# Shaping a minibinder to a Rhizobium SMI1/KNR4 family protein

This site asks a binder to cover exposed aromatic and aliphatic side chains while satisfying the hydroxyls, backbone groups and charges scattered among them. Burying a greasy surface is usually favorable, but burying a polar group without a partner has a cost. The target is an SMI1/KNR4 family protein from Rhizobium, possibly a single domain of it, and the binder is a helical miniprotein of 87 residues.

Target sequence: MEAKTVWAWYKQFSHDPAAVYDRISENFLKRVDPAEIARFKDEFGPVIPEVYERFLIEIGAGRLTEDITHKTTIAYYNCFPSPSEIAEILRRETVDWLIYPEFIDDDEIPCFELHNSSVLVFKKGEDAIYFPFGVTKFADSFDEFLFKLMSDCEFYTHRD

Starting binder: SVKEKILKLLDDVVGIPKEQAELLVENWVEKQKKKNGGKEPSDEEIDKFVLFVKKMSIKSQVKKEYGRYLPKEEREKIYDEKVEKLN

Backbone model:
């Protein structure tokens, strides 16, 4: 599947930055205002990979809560964090950080929270996506990650 | 092995698929060994890691059960209550 097709699939869940989060809605991604990314960079520098910044602007941050492959009612809380949510983690200021301090090194940037409260990360200066602790690579690029996720939203429950 | 020891300590943890727990433990042990000059993690390090995995499981259970219905702040209170019961 081409990268354009993978992004188009996620774009169907994309909403305006002003949209109100619906607690009942299925998949809900809210586009990030470029000004929010600029403010993040003012505090932390350009630590978020450019491909993820582009995804946030064009498609959005938020949650994926439905297994559309099976049309079941199982709620998934797989999440693309916003710049604000990443900032809170880096500042060690959230309940999520209480779970993350032992799983995220100083050189790692969270890019996707799994339903089981685990997290996938970029390492600073790399395009690859890693499982926690940075030993096992999940994908060589963000686009490959998006394709794998689209193909199996429960990839973390099995080992191929 | 240390991996088998940790997995046994996590045997009763609900809400984490076995395959995910195995990957998490393998990766944590390898990371700790790299930090420790090749030495296995200590019992104290293992106990701290096991506690964290239990907390992660509780957060997952709270997200699964209440994530559609409760705001984050209310879910955090339920999480805190459940974590207190680990002690």
């Amino acid at each position: 599947m081409e990268a354009k097709t993978v992004w188009a699939w996620y774009k169907q869940f994309s909403h305006d930055p002003a949209a109100v989060y619906d607690r009942i809605s299925e998949n809900f991604l809210k586009r990030v205002d470029p000004a929010e990314i600029a403010r993040f960079k003012d505090e932390f520098g350009p630590v978020i990979p450019e491909v993820y910044e582009r995804f946030l602007i064009e498609i959005g941050a938020g949650r994926l809560t439905e297994d559309i492959t099976h049309k079941t009612t199982i709620a998934y809380y797989n999440c693309f964090p916003s710049p604000s949510e990443i900032a809170e983690i880096l500042r060690r200021e959230t309940v999520d950080w209480l779970i993350y301090p032992e799983f995220i090194d100083d050189d790692e940037i969270p890019c996707f929270e799994l339903h089981n409260s685990s997290v996938l990360v970029f390492k600073k200066g790399e395009d690859a996506i890693y499982f926690p602790f940075g030993v096992t690579k999940f994908a060589d690029s963000f686009d490959e990650f998006l394709f794998k996720l689209m193909s199996d939203c429960e990839f973390y429950t099995h080992r191929d | 092995s240390v991996k088998e020891k940790i997995l046994k300590l996590l045997d009763d943890v609900v809400g984490i698929p076995k395959e995910q727990a195995e990957l998490l433990v393998e990766n944590w042990v390898e990371k700790q060994k790299k930090k420790n000059g090749g030495k296995e993690p200590s019992d104290e390090e293992i106990d701290k890691f096991v506690l964290f995995v239990k907390k992660m499981s509780i957060k997952s259970q709270v997200k699964k059960e209440y994530g559609r219905y409760l705001p984050k702040e209310e879910r955090e209170k339920i999480y805190d209550e459940k974590v207190e019961k680990l002690n």

All structures and binding effects described here are model predictions, and none is an experimental finding.

At the start, binder helix 2 lies along the target loop running from Phe131 to Thr136 and reaches toward Tyr156 and Arg159. Helix 3 covers the target's Ile99, Phe103 and the stretch from Glu113 to Ser118. Each variant makes one substitution in the baseline, the best design so far, and is compared with it.

## 1. Tyrosine 69 to lysine

Changing binder tyrosine 69 to lysine ranks worse. Neither side chain makes a steady contact with the target from this loop position. The differences appear far away, where binder Pro17 leaves target Thr157, and binder Leu23, Leu24 and Asn27 rearrange around target Phe131. The tyrosine may support the binder's own fold, but the contacts do not establish a cause. The baseline keeps Tyr69.

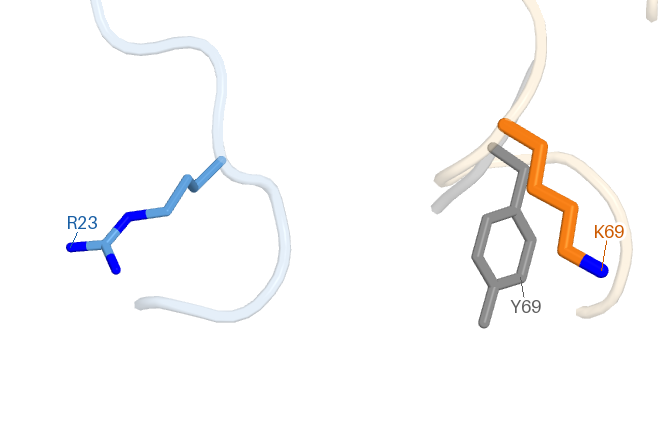
Tyrosine 69 to lysine, shown with target Arg23; in the close-ups the old side chain is gray, the new one orange and target residues blue. These views use one predicted model apiece and draw its polar contacts as dashes; the text follows the consensus of the predictions, so the two can differ.

## 2. Phenylalanine 52 to tyrosine

With tyrosine in place of binder phenylalanine 52, the ranking is essentially unchanged. In helix 3, the original ring rests against target Glu102 and Phe103, and the tyrosine keeps Phe103 while exchanging Glu102 for Tyr100. Binder Trp28 gains contact with Phe103 as binder Met56 loses it, and binder Ser60 gives up a backbone hydrogen bond to target Ser117. Gains and losses may simply cancel, and the substitution is not adopted.

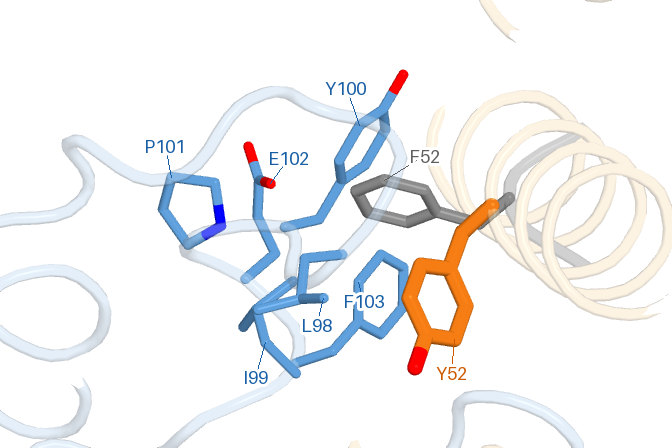
Phenylalanine 52 to tyrosine, with target residues Leu98 through Phe103.

## 3. Phenylalanine 52 to lysine

Substituting lysine for binder phenylalanine 52 ranks far worse. The calculation no longer places the binder reliably, so there are no new contacts to interpret. Although target Glu102 offers an opposite charge nearby, a flexible, charged chain is probably a poor replacement for a flat ring against target Phe103. Phe52 stays.

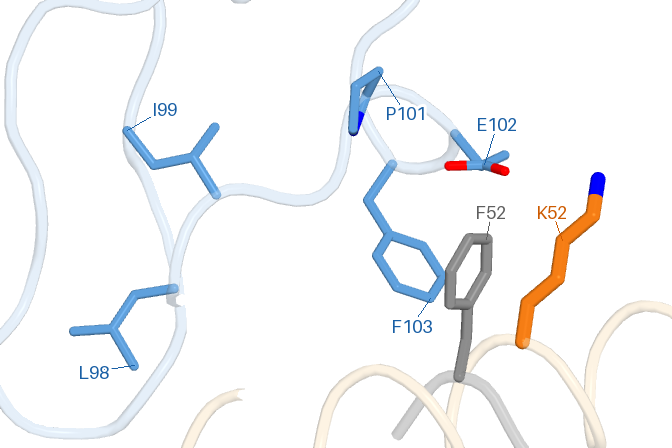
Phenylalanine 52 to lysine, with target Leu98, Ile99, Pro101, Glu102 and Phe103.

## 4. Glutamine 20 to tyrosine

The calculation favors changing binder glutamine 20 to tyrosine. From helix 2, the glutamine touches only target Tyr156. The tyrosine retains that neighbor, extends to target Leu114, Asn116, Ser118 and Phe131, and hydrogen-bonds to Ser118. It seems well matched to this mixed patch, offering a ring to the hydrophobic side chains and a hydroxyl to the polar ones. Binder Met56 loses contact with target Phe103, apparently an affordable price. Tyr20 enters the baseline.

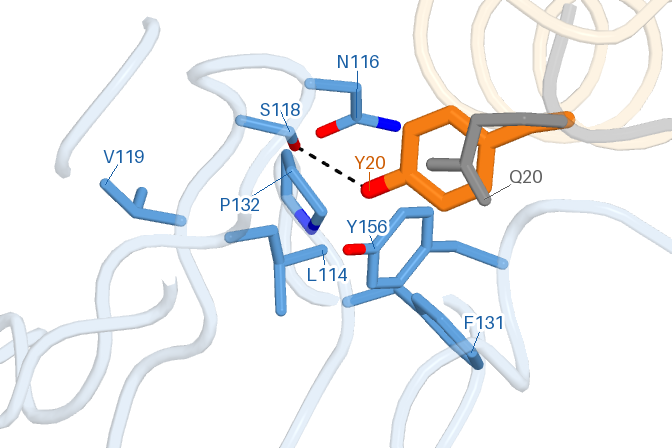
Glutamine 20 to tyrosine, with target residues including Leu114, Asn116, Ser118, Phe131 and Tyr156.

## 5. Lysine 48 to serine

Shortening binder lysine 48 to serine lowers the ranking. The lysine, in helix 3, has no persistent target partner, and the serine only grazes target Tyr100. Elsewhere, the salt bridge from binder Lys35 to target Asp105 disappears, as does the contact of binder Lys55 with target Ile99. Serine's weaker helix propensity could contribute, as could removing a positive charge opposite an acidic surface. Lys48 is retained.

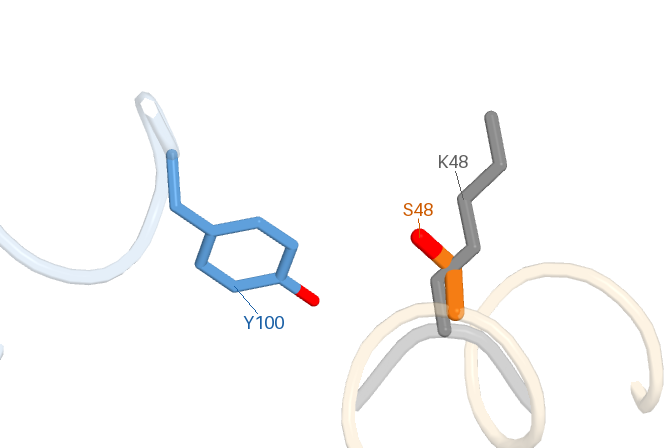
Lysine 48 to serine, with target Tyr100.

## 6. Leucine 51 to phenylalanine

Binder leucine 51 to phenylalanine ranks about level with the baseline. Although this helix 3 position adjoins Phe52, neither residue engages the target steadily, so the ring adds bulk without adding interface. The salt bridge between binder Glu22 and target Arg159 is lost, along with a hydrogen bond from binder Lys63 to the target's His115 backbone, to little net effect. Leu51 remains.

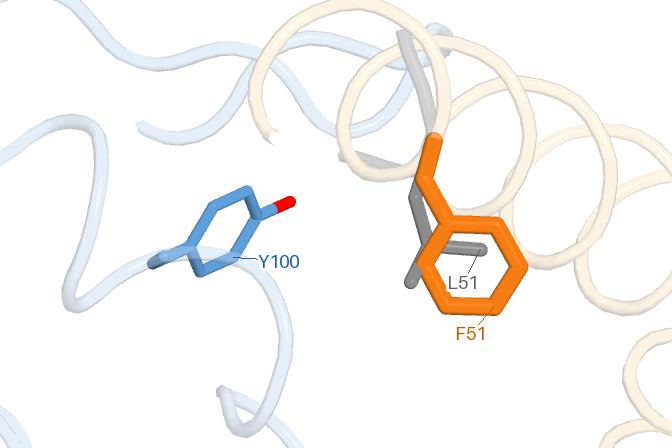
Leucine 51 to phenylalanine, with target Tyr100.

## 7. Glutamate 19 to methionine

Replacing binder glutamate 19 with methionine is strongly disfavored. The glutamate lies against target Arg159 from helix 2. Methionine touches both Arg159 and Thr157, but the binder shifts on the target. Binder Tyr20 loses target Asn116 and Tyr156, and binder Glu22 loses its salt bridge to Arg159. New contacts, from binder Pro17 to target His115 and from binder Leu24 and Asp27's starting counterpart to target Phe131, do not compensate. A negative charge near the arginine may help position this end of the helix. The baseline keeps Glu19.

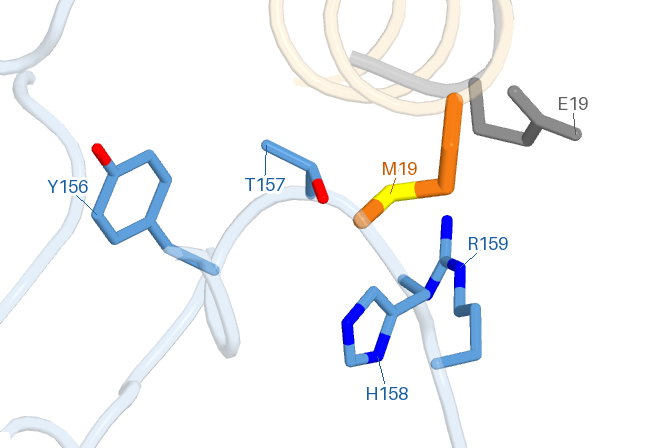
Glutamate 19 to methionine, with target Tyr156, Thr157, His158 and Arg159.

## 8. Phenylalanine 52 to arginine

Arginine in place of binder phenylalanine 52 ranks lower. It forms a salt bridge with target Glu102 but abandons target Tyr100 and Phe103, which the ring touches in the current baseline. Binder Glu22 also loses its bridge to target Arg159, and binder Lys63 parts from target His115. Together with the lysine result, this suggests that an ion pair is no substitute for aromatic packing here. Phe52 is kept.

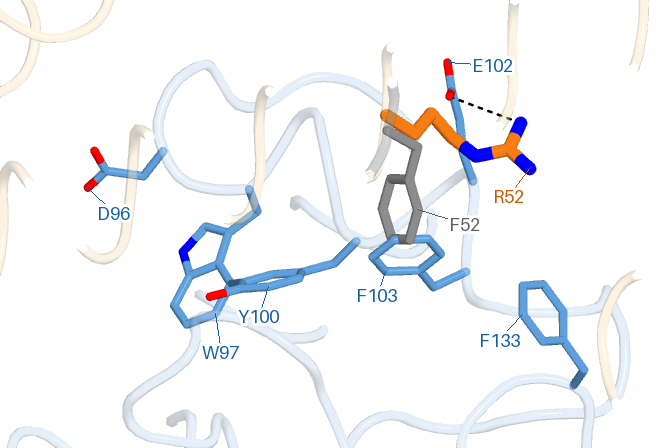
Phenylalanine 52 to arginine, with target residues including Tyr100, Glu102, Phe103 and Phe133.

## 9. Leucine 70 to isoleucine

Exchanging binder leucine 70 for isoleucine makes no appreciable difference to the ranking. Neither isomer holds a contact with the target from this loop. Binder Lys59 gains hydrogen bonds to the backbone of target Asp96 and Trp97, while binder Lys55 loses target Ile99. The position appears to tolerate the altered branching, and the baseline stays as it is.

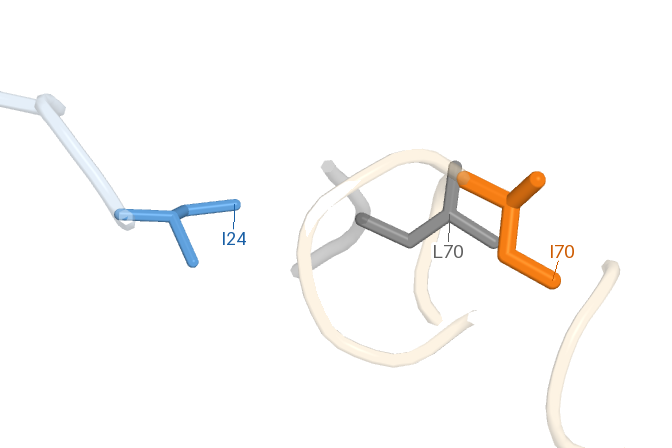
Leucine 70 to isoleucine, with target Ile24.

## 10. Glycine 67 to isoleucine

Changing binder glycine 67 to isoleucine also leaves the ranking about where it is. The loop glycine only brushes target Ile24 and Arg63, whereas isoleucine settles against target Tyr77. Binder Lys63 loses its own contact with Tyr77, so one partner may just be replacing another. The bridge from binder Glu22 to target Arg159 drops out too. Gly67 stays.

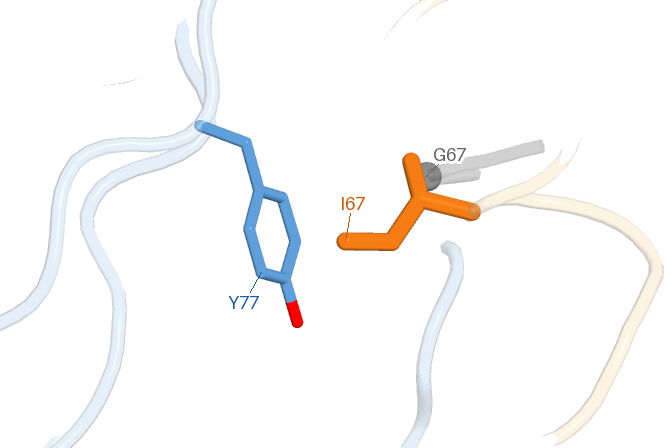
Glycine 67 to isoleucine, with target Tyr77.

## 11. Asparagine 27 to aspartate

Binder asparagine 27 to aspartate ranks higher. In helix 2, the asparagine touches target Phe133 and Val135 and hydrogen-bonds to Thr136. Aspartate gives up Phe133 in this model, keeps the other interactions and adds a hydrogen bond to the Thr136 backbone. Both carboxylate oxygens are acceptors, which plausibly suits the threonine's hydroxyl and backbone NH.

Farther away, binder Lys59 and Lys72 gain contacts with target Asp96, and binder Tyr20 loses target Leu114. Asp27 joins Tyr20 in the baseline.

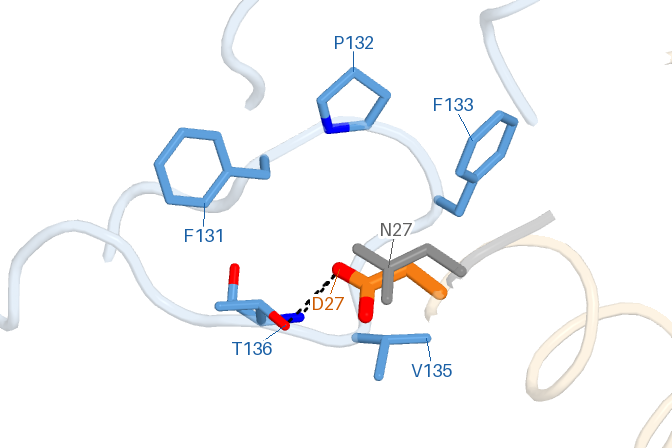
Asparagine 27 to aspartate, with target Phe131, Pro132, Phe133, Val135 and Thr136.

## 12. Phenylalanine 52 to tyrosine

Made with Tyr20 and Asp27 in place, binder phenylalanine 52 to tyrosine ranks better. The phenylalanine now touches only target Phe103, while tyrosine reaches Ile99, Tyr100, Phe103 and Phe133. The improvement comes despite binder Lys72 losing its salt bridge to target Asp96.

The same substitution is neutral in variant 2, where the tyrosine reaches neither Ile99 nor Phe133. The intervening changes may seat the binder so that the longer side chain fits more fully, though their separate roles are untested. Tyr52 is carried forward.

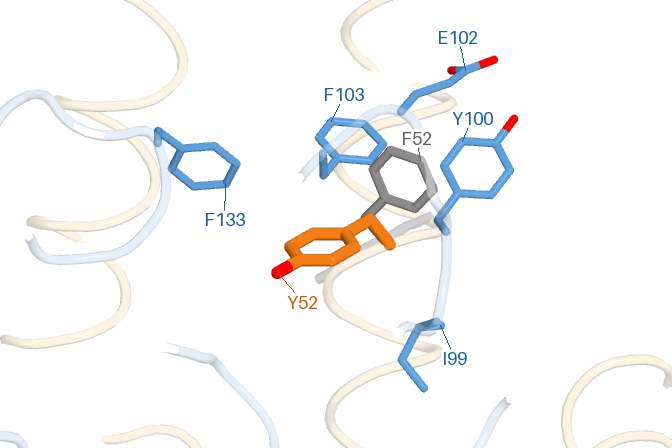
Phenylalanine 52 to tyrosine, with target Ile99, Tyr100, Glu102, Phe103 and Phe133.

## 13. Arginine 75 to leucine

The calculation has no clear preference when binder arginine 75 becomes leucine. The arginine, in helix 4, has no steady partner, whereas leucine meets target Tyr77 and Trp97. Binder Ser60 adds hydrogen bonds to target Asn116 and Ser117, and binder Lys63 bonds to the Tyr77 backbone. The contacts do not explain why these additions bring no benefit. Arg75 remains.

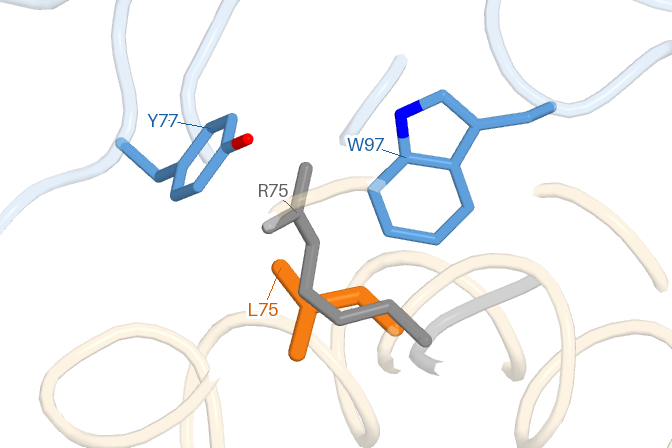
Arginine 75 to leucine, with target Tyr77 and Trp97 and the old binder superposed on the new pose.

## 14. Proline 17 to lysine

Lysine in place of binder proline 17 ranks much the same. Both residues touch target Thr157 from the loop before helix 2, and the lysine finds no charged partner. This contact seems undemanding about side-chain chemistry, and Pro17 is kept.

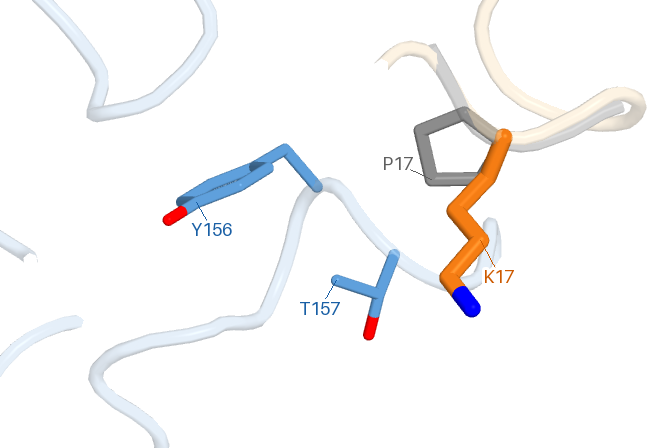
Proline 17 to lysine, with target Tyr156 and Thr157.

## 15. Leucine 24 to tryptophan

Enlarging binder leucine 24 to tryptophan ranks far lower. The leucine, in helix 2, fits against target Pro132 and Phe133. Tryptophan keeps Phe133 but trades Pro132 for Ser118, which binder Tyr20 no longer packs against. A new contact between binder Leu23 and target Arg159 does not make up for this. The indole probably crowds space that Tyr20 already uses well, and Leu24 stays.

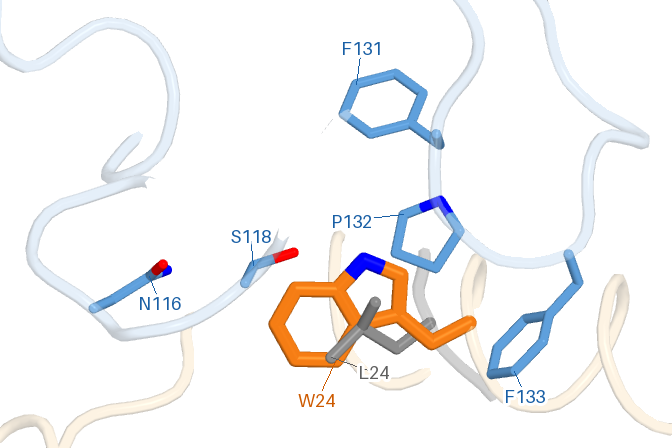
Leucine 24 to tryptophan, with target Asn116, Ser118, Phe131, Pro132 and Phe133.

## The resulting design

The best design is variant 12, which combines glutamine 20 to tyrosine, asparagine 27 to aspartate and phenylalanine 52 to tyrosine. It ranks far above the start, and its interface is predicted with confidence.

Final binder: SVKEKILKLLDDVVGIPKEYAELLVEDWVEKQKKKNGGKEPSDEEIDKFVLYVKKMSIKSQVKKEYGRYLPKEEREKIYDEKVEKLN

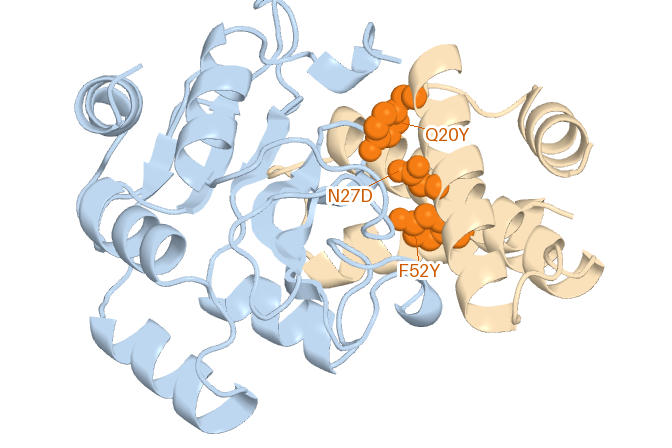
The final complex, with the target pale blue, the binder pale orange and the side chains that differ from the start as orange spheres.

## What this target wants

The predictions favor an interface carried by binder helices 2 and 3. Position 20 prefers tyrosine, lying between target Phe131 and Tyr156 and bonding to Ser118. Position 27 prefers a short acidic acceptor facing target Thr136. Position 52 needs an aromatic ring against target Phe103, with tyrosine ahead once Tyr20 and Asp27 are present. Compact leucine suits position 24, and glutamate suits position 19 beside target Arg159.

The model supports these with binder Trp28 and Phe49 against target Phe103 and Phe133, and with salt bridges from binder Lys31 and Lys35 to target Asp105 and from binder Lys59 and Lys63 to target Glu113. These positions are not tested by substitution.

The calculation disfavors positive charge at binder position 52, tryptophan at 24 and methionine at 19. It also argues for keeping binder Lys48 and Tyr69, although neither steadily touches the target. Extra hydrophobic contact at binder positions 67 and 75 brings no predicted gain, so the central aromatic patches and their polar neighbors are the more promising place to work.